# Nanobody replacements at the surface of a Sphingomonadaceae histidine kinase

An arginine on a target helix marked this site, where the backbone of the nanobody's CDR3 loop hydrogen-bonded to it and tyrosine side chains lay against it. The target was a histidine kinase from Sphingomonadaceae, possibly a single domain of the protein. All structures were predicted by computer, and all outcomes were calculated from the modelled interfaces rather than measured.

Target sequence: MELIEQGLPLSDLIAASPIAALICDPSTPDTPVIECNSAFLALTGYSREEVIGRNCRFMRGAGTEPELTKQIRAAIQDRRPILVEILNYKKGGAPFRNAVLIAPIFDDSGTLKYFLGSLMEVTDPALGPTRQTLARDRVAALTKRQQQVLVQMAAGQLNKQIAYTLGLSERTVKMHKAALQKGLGVSTSADAIRIAVEAGY

Starting nanobody (VHH): EVQLVESGGGLVQPGGSLTLSCAASGFSFSDYYMAWYRQAPGKKRELVAGIFPNGYTKYMDSVKGRFTISRDNAKNSVYLQMNSLRAEDTAVYYCAAGKGYSYSYFDYWGQGTLVTVSS

Predicted complex (target, then binder):
Amino acid sequence: MELIEQGLPLSDLIAASPIAALICDPSTPDTPVIECNSAFLALTGYSREEVIGRNCRFMRGAGTEPELTKQIRAAIQDRRPILVEILNYKKGGAPFRNAVLIAPIFDDSGTLKYFLGSLMEVTDPALGPTRQTLARDRVAALTKRQQQVLVQMAAGQLNKQIAYTLGLSERTVKMHKAALQKGLGVSTSADAIRIAVEAGY
Amino acid sequence: EVQLVESGGGLVQPGGSLTLSCAASGFSFSDYYMAWYRQAPGKKRELVAGIFPNGYTKYMDSVKGRFTISRDNAKNSVYLQMNSLRAEDTAVYYCAAGKGYSYSYFDYWGQGTLVTVSS
């Protein structure tokens, strides 16, 4: 699909999102950030030049929980998504509680291509259901076919692989992706993936 | 300033009908999931019905076929048509709005409107 094809903009995955996001390249030594969106720069206070080329550990600090960094490393090694709330630090040292998603993206051959990072600063909880419950409700509002496509996206699959797995054309997968993004109220695949992982997929 | 203002609550006999309204201001209404929650005395707040930006609706099982949620994006309003009301529908009804970009999912809540179903 477009992310894998020559010349495709990686930024389409994250650029329009109001949720802070990164793309990292595991095929390059130390898995550096290769893309970030404006929401990430706004959240953390870093400039793009200060972020590109660095491993995401630059956000760790003295209060960052070692057990959670160990869990993140294990999920990365296992090539599976993980969502944890971890203490990170903005430029200048201000701490923030980060509800971070890390999710693998595979190419059509099943080779790990990227890691998606999605960052959400934890705020005081509102009255009502938990974020997980609300994510489940939003996914449940999709059609069965949209849910099937979304589950494959959350597993890191791109359009060709999703099409093959579900017995659909790539064009049909693209149509379902557009429809489920509209149904979830998000504008990027990264945000759809985040909602799916929050819901438990 | 964001506001969600519910109206239309009141006293009604079993089998009767009410229409609840929620007027929204201060945000881009058409992009939001809108929902009605209710809370009876001594019970937890529960989802009654929701309506997504794409028009999809969700209902709790006990109100399916009796209640209808709808939205009017031109008027920034969401409605709950409640028919065949029962005593167990007695509760304070709350309007809520969310996009899912914030940690809490629901960004805004109204103050509530009381519905009492009794003979």
């Amino acid at each position: 699909m477009e992310l894998i094809e020559q010349g495709l903009p990686l930024s389409d995955l994250i650029a329009a999102s109001p949720i802070a996001a990164l793309i990292c390249d595991p095929s390059t030594p130390d898995t550096p950030v290769i893309e970030c969106n404006s929401a990430f720069l706004a959240l953390t206070g870093y400039s793009r030049e200060e972020v590109i080329g660095r491993n995401c550990r630059f956000m760790r600090g003295a209060g960052t929980e070692p057990e959670l960094t160990k869990q993140i490393r294990a999920a990365i090694q296992d090539r599976r998504p993980i969502l944890v709330e971890i203490l990170n630090y903005k430029k200048g040292g201000a701490p923030f509680r980060n509800a971070v998603l890390i999710a693998p993206i595979f190419d059509d051959s099943g080779t790990l291509k990227y890691f998606l990072g999605s960052l959400m600063e934890v705020t005081d909880p509102a009255l009502g259901p938990t974020r997980q419950t609300l994510a489940r409700d939003r996914v449940a509002a999709l059609t069965k076919r949209q849910q099937q496509v979304l589950v494959q996206m959350a597993a890191g699959q791109l359009n060709k692989q999703i099409a093959y797995t579900l017995g659909l054309s790539e064009r049909t997968v693209k149509m379902h992706k557009a429809a489920l993004q509209k149904g979830l109220g998000v504008s990027t695949s990264a945000d759809a993936i985040r909602i799916a992982v929050e819901a438990g997929y | 300033e964001v506001q969600l203002v519910e109206s239309g609550g009141g006293l009604v006999q079993p089998g009767g009908s009410l229409t609840l309204s929620c007027a929204a201001s201060g945000f881009s209404f058409s992009d939001y999931y809108m929902a009605w929650y209710r809370q009876a005395p001594g019970k937890k707040r529960e989802l009654v019905a929701g309506i997504f930006p794409n028009g999809y609706t969700k209902y709790m099982d006990s109100v399916k076929g009796r209640f209808t949620i709808s939205r009017d994006n031109a008027k920034n309003s969401v409605y709950l048509q409640m028919n065949s009301l029962r005593a167990e529908d007695t509760a304070v009804y709350y309007c809520a709005a969310g996009k899912g970009y914030s940690y809490s999912y629901f960004d805004y809540w109204g103050q509530g409107t009381l519905v009492t179903v009794s003979s």

Numbering runs sequentially along each chain and follows no antibody scheme. The arginine was target Arg131, and the binder's CDR2 sat farther along the helical surface, over target Asp137, Arg138 and Ala141. Every replacement was made in the binder, and each design was built on and compared with the baseline, the best design up to that point.

## The CDR loops along the target helix

The first design combined N54D in CDR2 with S104V in CDR3, where neither original residue had a steady contact with the target. It ranked far worse than the start. No reliable binding pose emerged, and the contacts offered no explanation.

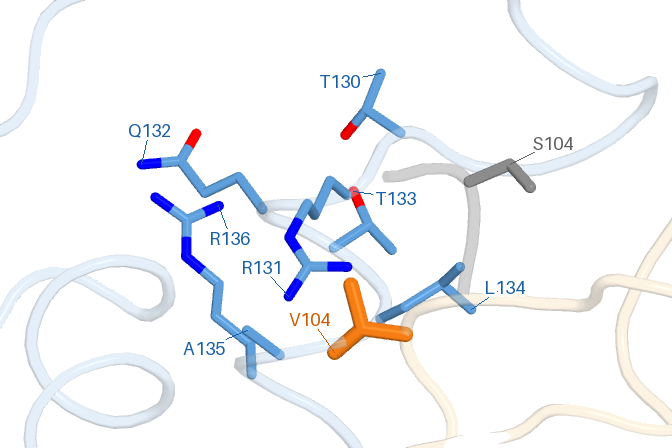
S104V is overlaid on the earlier pose near target Thr130 to Arg136, with the old side chain gray, the new one orange and target residues blue. Dashes in these pictures mark polar contacts in a single prediction; a bond that most other predictions lack is treated as absent in the text.

G100S and Y105I both altered CDR3, where Gly100 had made a backbone hydrogen bond to target Arg131 and Tyr105 had rested against target Arg131, Leu134 and Arg138. The predicted effect was positive, and this design became the baseline. In a shifted pose, Ser100 only grazed target Arg138 and Gly185, while Ile105 met target Leu127, Thr130 and Arg131.

Elsewhere in the binder, Tyr33 gained contact with target Leu134 and Tyr101 with target Met120 and Asp191, although Tyr103 lost its packing against target Val122 and Arg131. The benefit may have come from this reseating of the loops, but neither replacement could be credited alone.

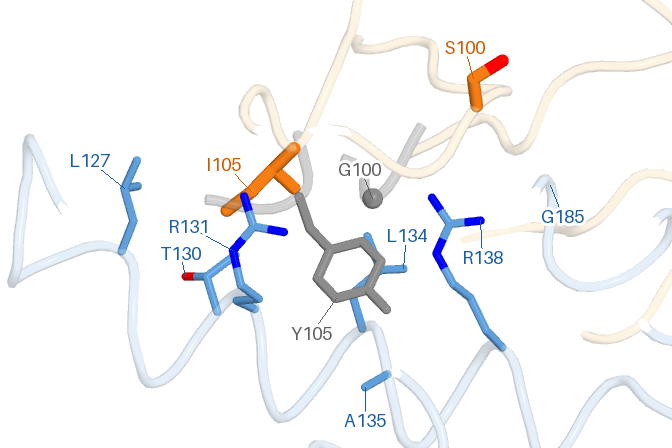
Y105I and G100S are shown with target Leu127, Thr130, Arg131, Leu134, Arg138 and Gly185.

Y33R in CDR1 and F52L in CDR2 replaced aromatic residues: Tyr33 had touched target Leu134, and Phe52 had covered target Asp137, Arg138 and Ala141. Predicted binding was far weaker, and the nanobody could not be placed with confidence. The loss of flat packing surfaces may have been responsible, as may the added positive charge near an arginine-rich helix.

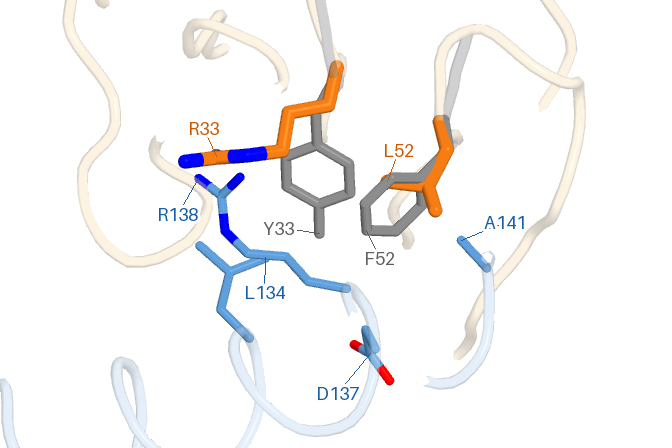
F52L and Y33R are overlaid on the earlier pose beside target Leu134, Asp137, Arg138 and Ala141.

S28T in CDR1 and F106Y in CDR3 changed residues that had no consistent partner on the target. The design ranked about level with the baseline and was not kept. Neither Thr28 nor Tyr106 formed a steady contact, which probably left the added methyl and hydroxyl groups with little to do in this pose.

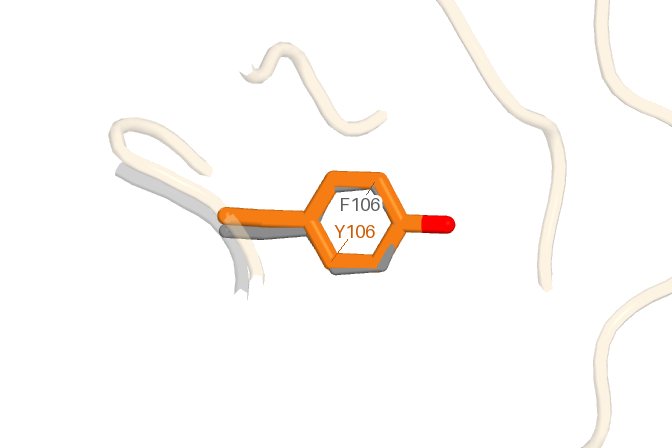
F106Y is shown with no target residue near enough to be drawn.

## The CDR3 tip and the CDR2 edge

Y56V in CDR2 was paired with Y101H in CDR3. Tyr56 had lain over target Ala140 and Ala141. Tyr101 had been lodged among target Ile19, Met120, Val186, Asp191, Arg194, Ile195 and Glu198, with hydrogen bonds to Arg194 and Glu198 and a backbone-to-backbone bond with Gly185. Predicted binding was essentially unchanged, and the baseline stood.

Val56 kept contact with target Ala141, while His101 touched only target Pro18 as the pose moved. Binder Phe52 reached target Leu134, Ser100 hydrogen-bonded to target Arg138, and Tyr103 traded its contacts with target Ile19, Ala20 and Leu119 for a hydrogen bond to target Glu85. These gains may have offset the loss of the tyrosine's network.

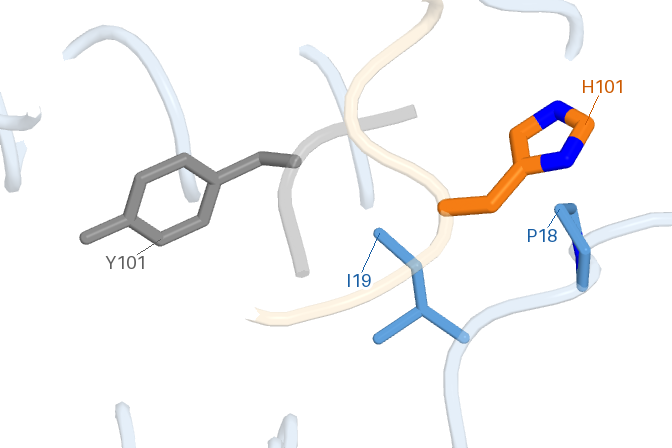
Y101H is shown near target Pro18 and Ile19, with the old binder laid onto the new pose.

Y56A and S102M came next, removing the ring that faced target Ala140 and Ala141 and lengthening a serine whose backbone bonded to target Arg131. The design ranked far lower, with no dependable model of the complex. Methionine may have crowded the loop tip, or alanine may have left too little packing surface in CDR2.

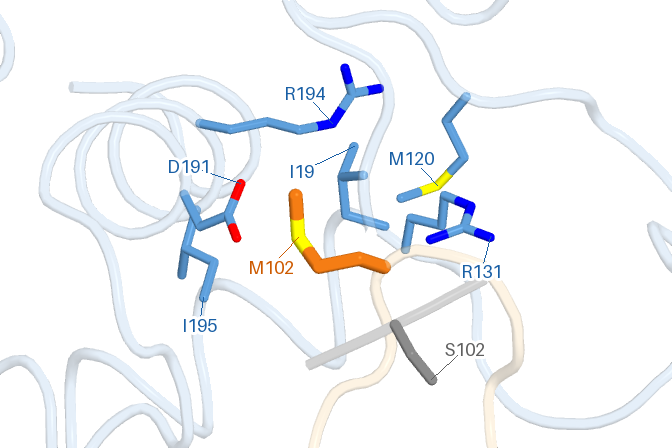
S102M is shown among target Ile19, Met120, Arg131, Asp191, Arg194 and Ile195.

N54D was then combined with I105L. In this baseline, Asn54 hydrogen-bonded to the backbone of target Ala141, and Ile105 contacted target Leu127, Thr130 and Arg131. The predicted effect was strongly negative, and no convincing pose was found. Aspartate lacks the amide with which asparagine can donate a hydrogen bond to a backbone carbonyl. However, the earlier N54D design had no such steady bond to lose, so the added charge or the accompanying replacements may have mattered more.

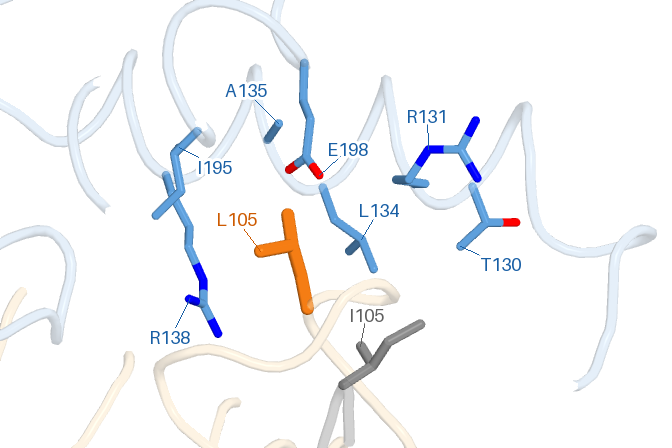
I105L is shown beside target Thr130, Arg131, Leu134, Ala135 and Arg138.

Y101D and S102E placed adjacent acids in CDR3, replacing the tyrosine held between target Ile19, Val186 and Ile195 and the serine bonded to target Arg131. This design was expected to be a much weaker binder. Its position on the target was unresolved. Despite the nearby arginines, carboxylates were probably a poor match for a partly hydrophobic site that also held target Asp191 and Glu198.

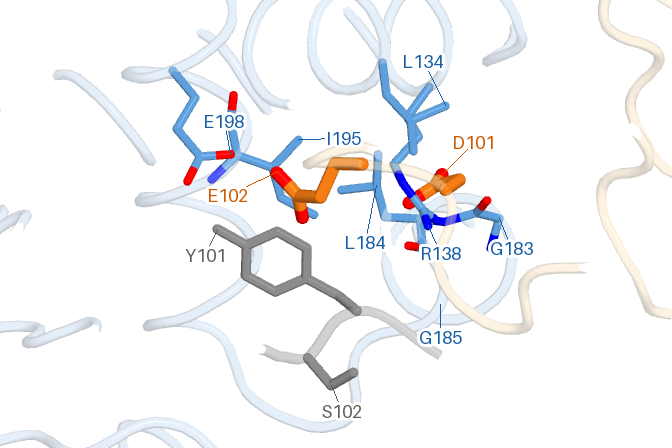
Y101D and S102E are overlaid on the earlier pose near target Arg138, Leu184, Gly185, Ile195 and Glu198.

K58R changed the CDR2 lysine that formed a salt bridge with target Asp137, while S100G reverted the serine lying lightly against target Arg138 and Gly185. The pair ranked far below the baseline and gave no trustworthy pose. Because the positive charge was retained, the bulkier arginine or the greater flexibility of glycine seemed the likelier cause.

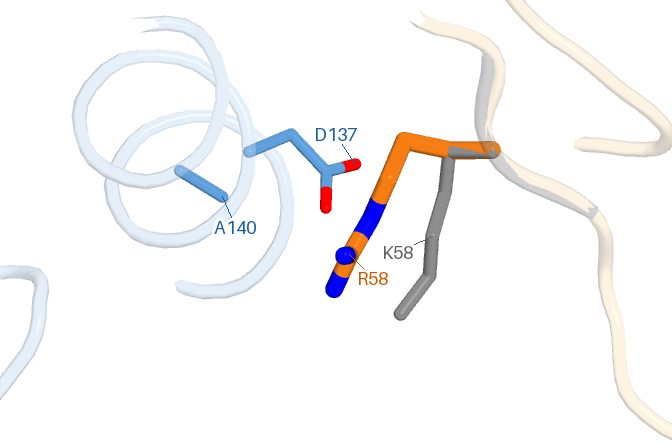
K58R is overlaid on the earlier pose beside target Asp137 and Ala140.

Y56L and I105T altered the residues facing target Ala140 and Ala141 and target Leu127, Thr130 and Arg131, respectively. Much weaker binding was predicted, without a well-defined complex. Threonine offered less nonpolar surface than isoleucine, and leucine may have fitted the alanine patch poorly, but their effects could not be separated.

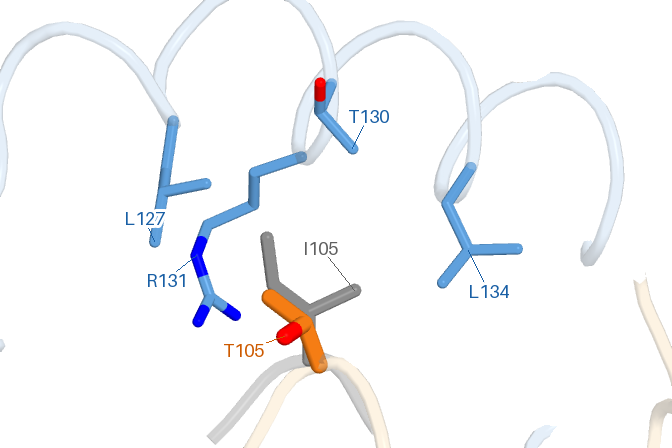
I105T is overlaid on the earlier pose with target Leu127, Thr130, Arg131 and Leu134.

## CDR3 between the target's strand and helices

Y103G was made together with I105D. Tyr103 had contacted target Ile19 and Met120, hydrogen-bonded to the backbones of target Ala20 and Leu119, and bonded through its own backbone to target Arg131; Ile105 had leaned on target Leu127, Thr130 and Arg131. The design ranked far worse, and its docking was uncertain. Removing a ring and putting a charge in place of a hydrocarbon probably stripped away much of the loop's packing.

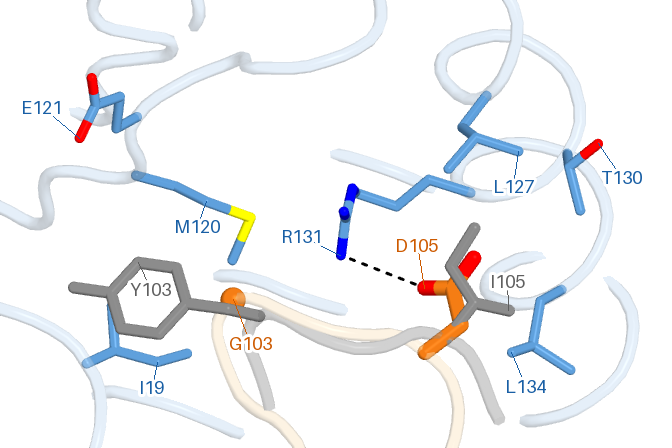
Y103G and I105D are shown with target Ile19, Met120, Leu127, Thr130 and Arg131.

Y56T and Y101Q put smaller polar residues in place of the tyrosines on the target's alanine patch and in its site around Val186 and Ile195. The predicted effect was negative. Thr56 retained target Ala141, Gln101 reached only target Pro18, and in the shifted pose binder Tyr103 lost target Ile19, Ala20 and Leu119. These losses resembled those with Y56V and Y101H, but the compensating contacts were absent, which could explain the lower rank.

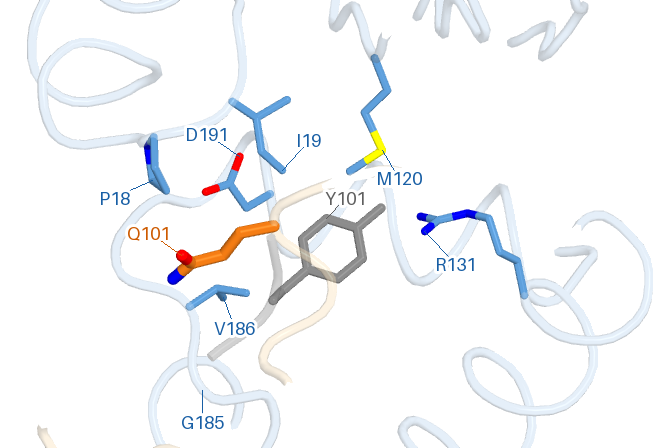
Y101Q is shown near target Pro18, Ile19, Met120, Gly185 and Val186.

I105Y and F106Y replaced the isoleucine on target Leu127, Thr130 and Arg131 and the neighbouring phenylalanine, which had no steady contact. Predicted binding was far stronger, and the design became the baseline, with Ser100 retained. Tyr105 lay along target Arg131, Leu134, Ala135 and Arg138, making a backbone hydrogen bond to Arg138 and a further hydrogen bond to Glu198. Tyr106 settled against target Leu134.

Binder Ser100 gained a backbone bond to target Arg138, and Tyr101 a hydrogen bond to target Arg131. Tyr103 left target Ile19 and Ala20 and picked up Val122, while Tyr33 lost target Leu134. Tyrosine probably suited position 105 because its ring could cover the helix while its hydroxyl reached an acid. F106Y had made little difference alongside S28T, which pointed to Tyr105 or to cooperation between the neighbouring rings.

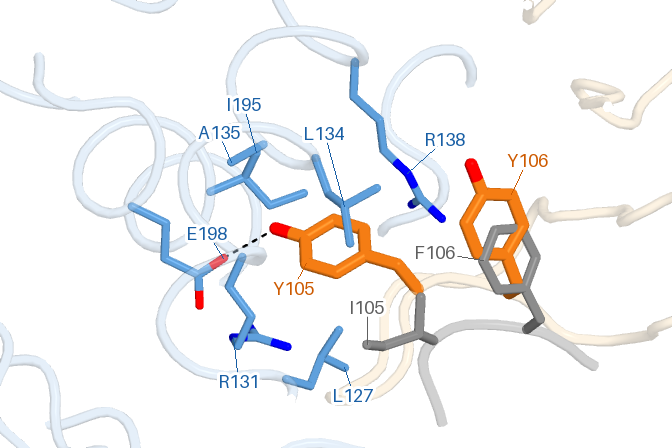
I105Y and F106Y are shown with target Arg131, Leu134, Ala135, Arg138 and Glu198.

S100G and Y103G removed side chains from this loop. Ser100 had bonded through its backbone to target Arg138, and Tyr103 had contacted target Met120, Val122, Asp124, Leu127 and Arg131. The design fell far down the ranking and had no credible pose. The glycines probably loosened the loop as well as removing the ring's packing.

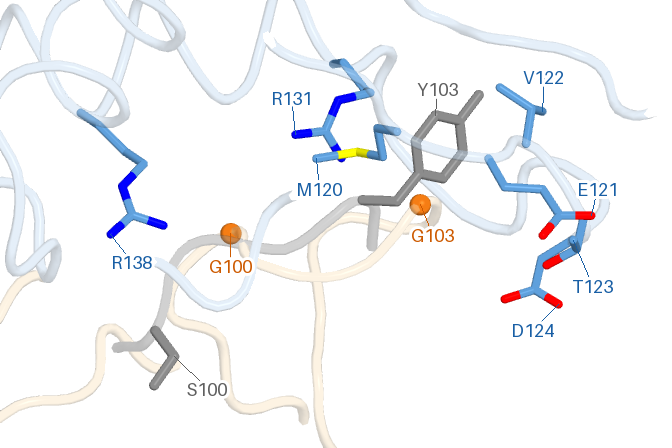
Y103G and S100G are shown with target Met120 to Asp124, Arg131 and Arg138.

S100V and Y103F exchanged the same serine by target Arg138 and tyrosine by target Met120 and Val122 for nonpolar residues. A far weaker binder was expected from this pair, and no pose could be assigned reliably. Branched valine may have been too bulky for the loop, or either hydroxyl may have mattered, although both positions had hydrogen-bonded to the target only through their backbones in the baseline.

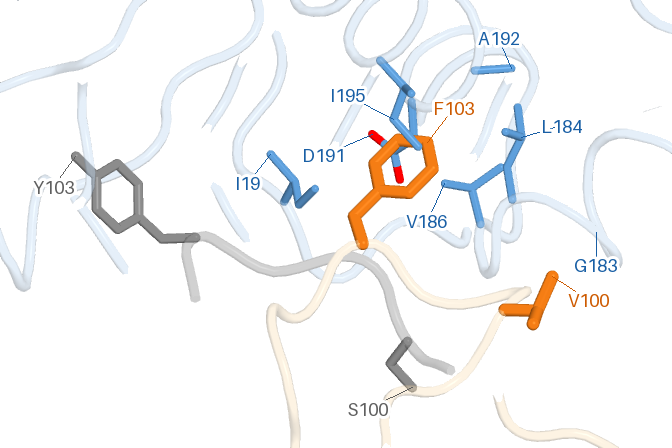
Y103F and S100V are overlaid on the earlier pose near target Ile19, Leu184, Val186, Asp191 and Ile195.

K58N and Y103Q replaced the lysine paired with target Asp137 and the tyrosine spanning target Met120, Val122, Asp124, Leu127 and Arg131. The design ranked lower. Asn58 still touched target Asp137, with a hydrogen bond in place of the salt bridge. Gln103 kept target Met120 and the backbone bond to Arg131, and added hydrogen bonds to target Thr123 and the Glu121 backbone, while binder Ser100 lost its bond to target Arg138. The new polar contacts apparently did not repay the lost charge pairing and aromatic packing.

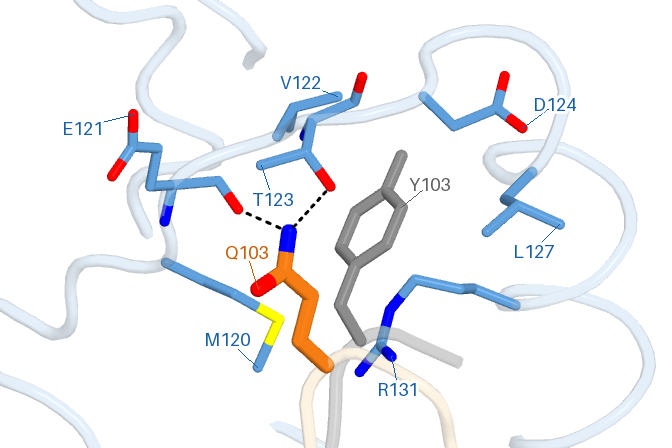
Y103Q is shown beside target Met120 to Asp124, Leu127 and Arg131.

## The whole interface

The best design overall was the one produced by I105Y and F106Y. Because position 105 had returned to tyrosine, it differed from the start only by G100S and F106Y. It ranked far better than the start, and its interface was predicted with moderate confidence.

Final nanobody: EVQLVESGGGLVQPGGSLTLSCAASGFSFSDYYMAWYRQAPGKKRELVAGIFPNGYTKYMDSVKGRFTISRDNAKNSVYLQMNSLRAEDTAVYYCAAGKSYSYSYYDYWGQGTLVTVSS

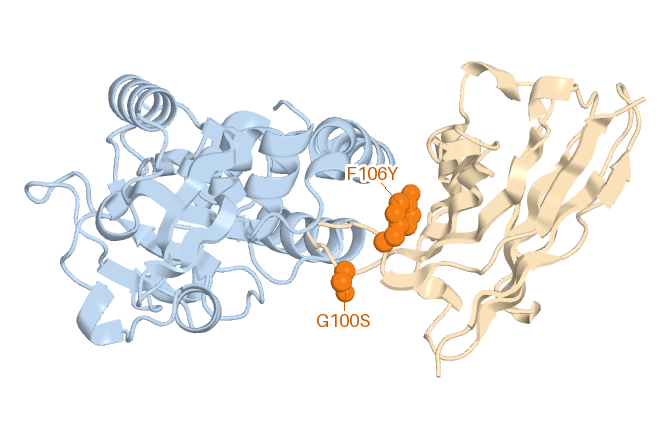
The final complex is shown with the target pale blue, the binder pale orange and the side chains that differ from the start as orange spheres.

The predictions favored a tyrosine-rich CDR3 whose backbone bonded to target Arg131 and Arg138. Binder Tyr101 occupied the site by target Val186, Arg194 and Glu198, Tyr103 covered target Met120 and Val122, and Tyr105 and Tyr106 lay on the helix around target Leu134. A small, polar serine was favored at position 100. Outside CDR3, the preferred binder kept aromatic residues at 33 and 52 against target Arg138, Asn54 and Tyr56 by target Ala141, and Lys58 opposite target Asp137. Valine at 56 and histidine at 101 were tolerated together.

The predictions disfavored designs with acids at binder positions 54, 101, 102 or 105, glycine or valine at 100, methionine at 102, or substitutes for Tyr33, Phe52, Lys58 or Tyr103. Because replacements were made in pairs, these preferences were firmer for the combinations than for any single residue.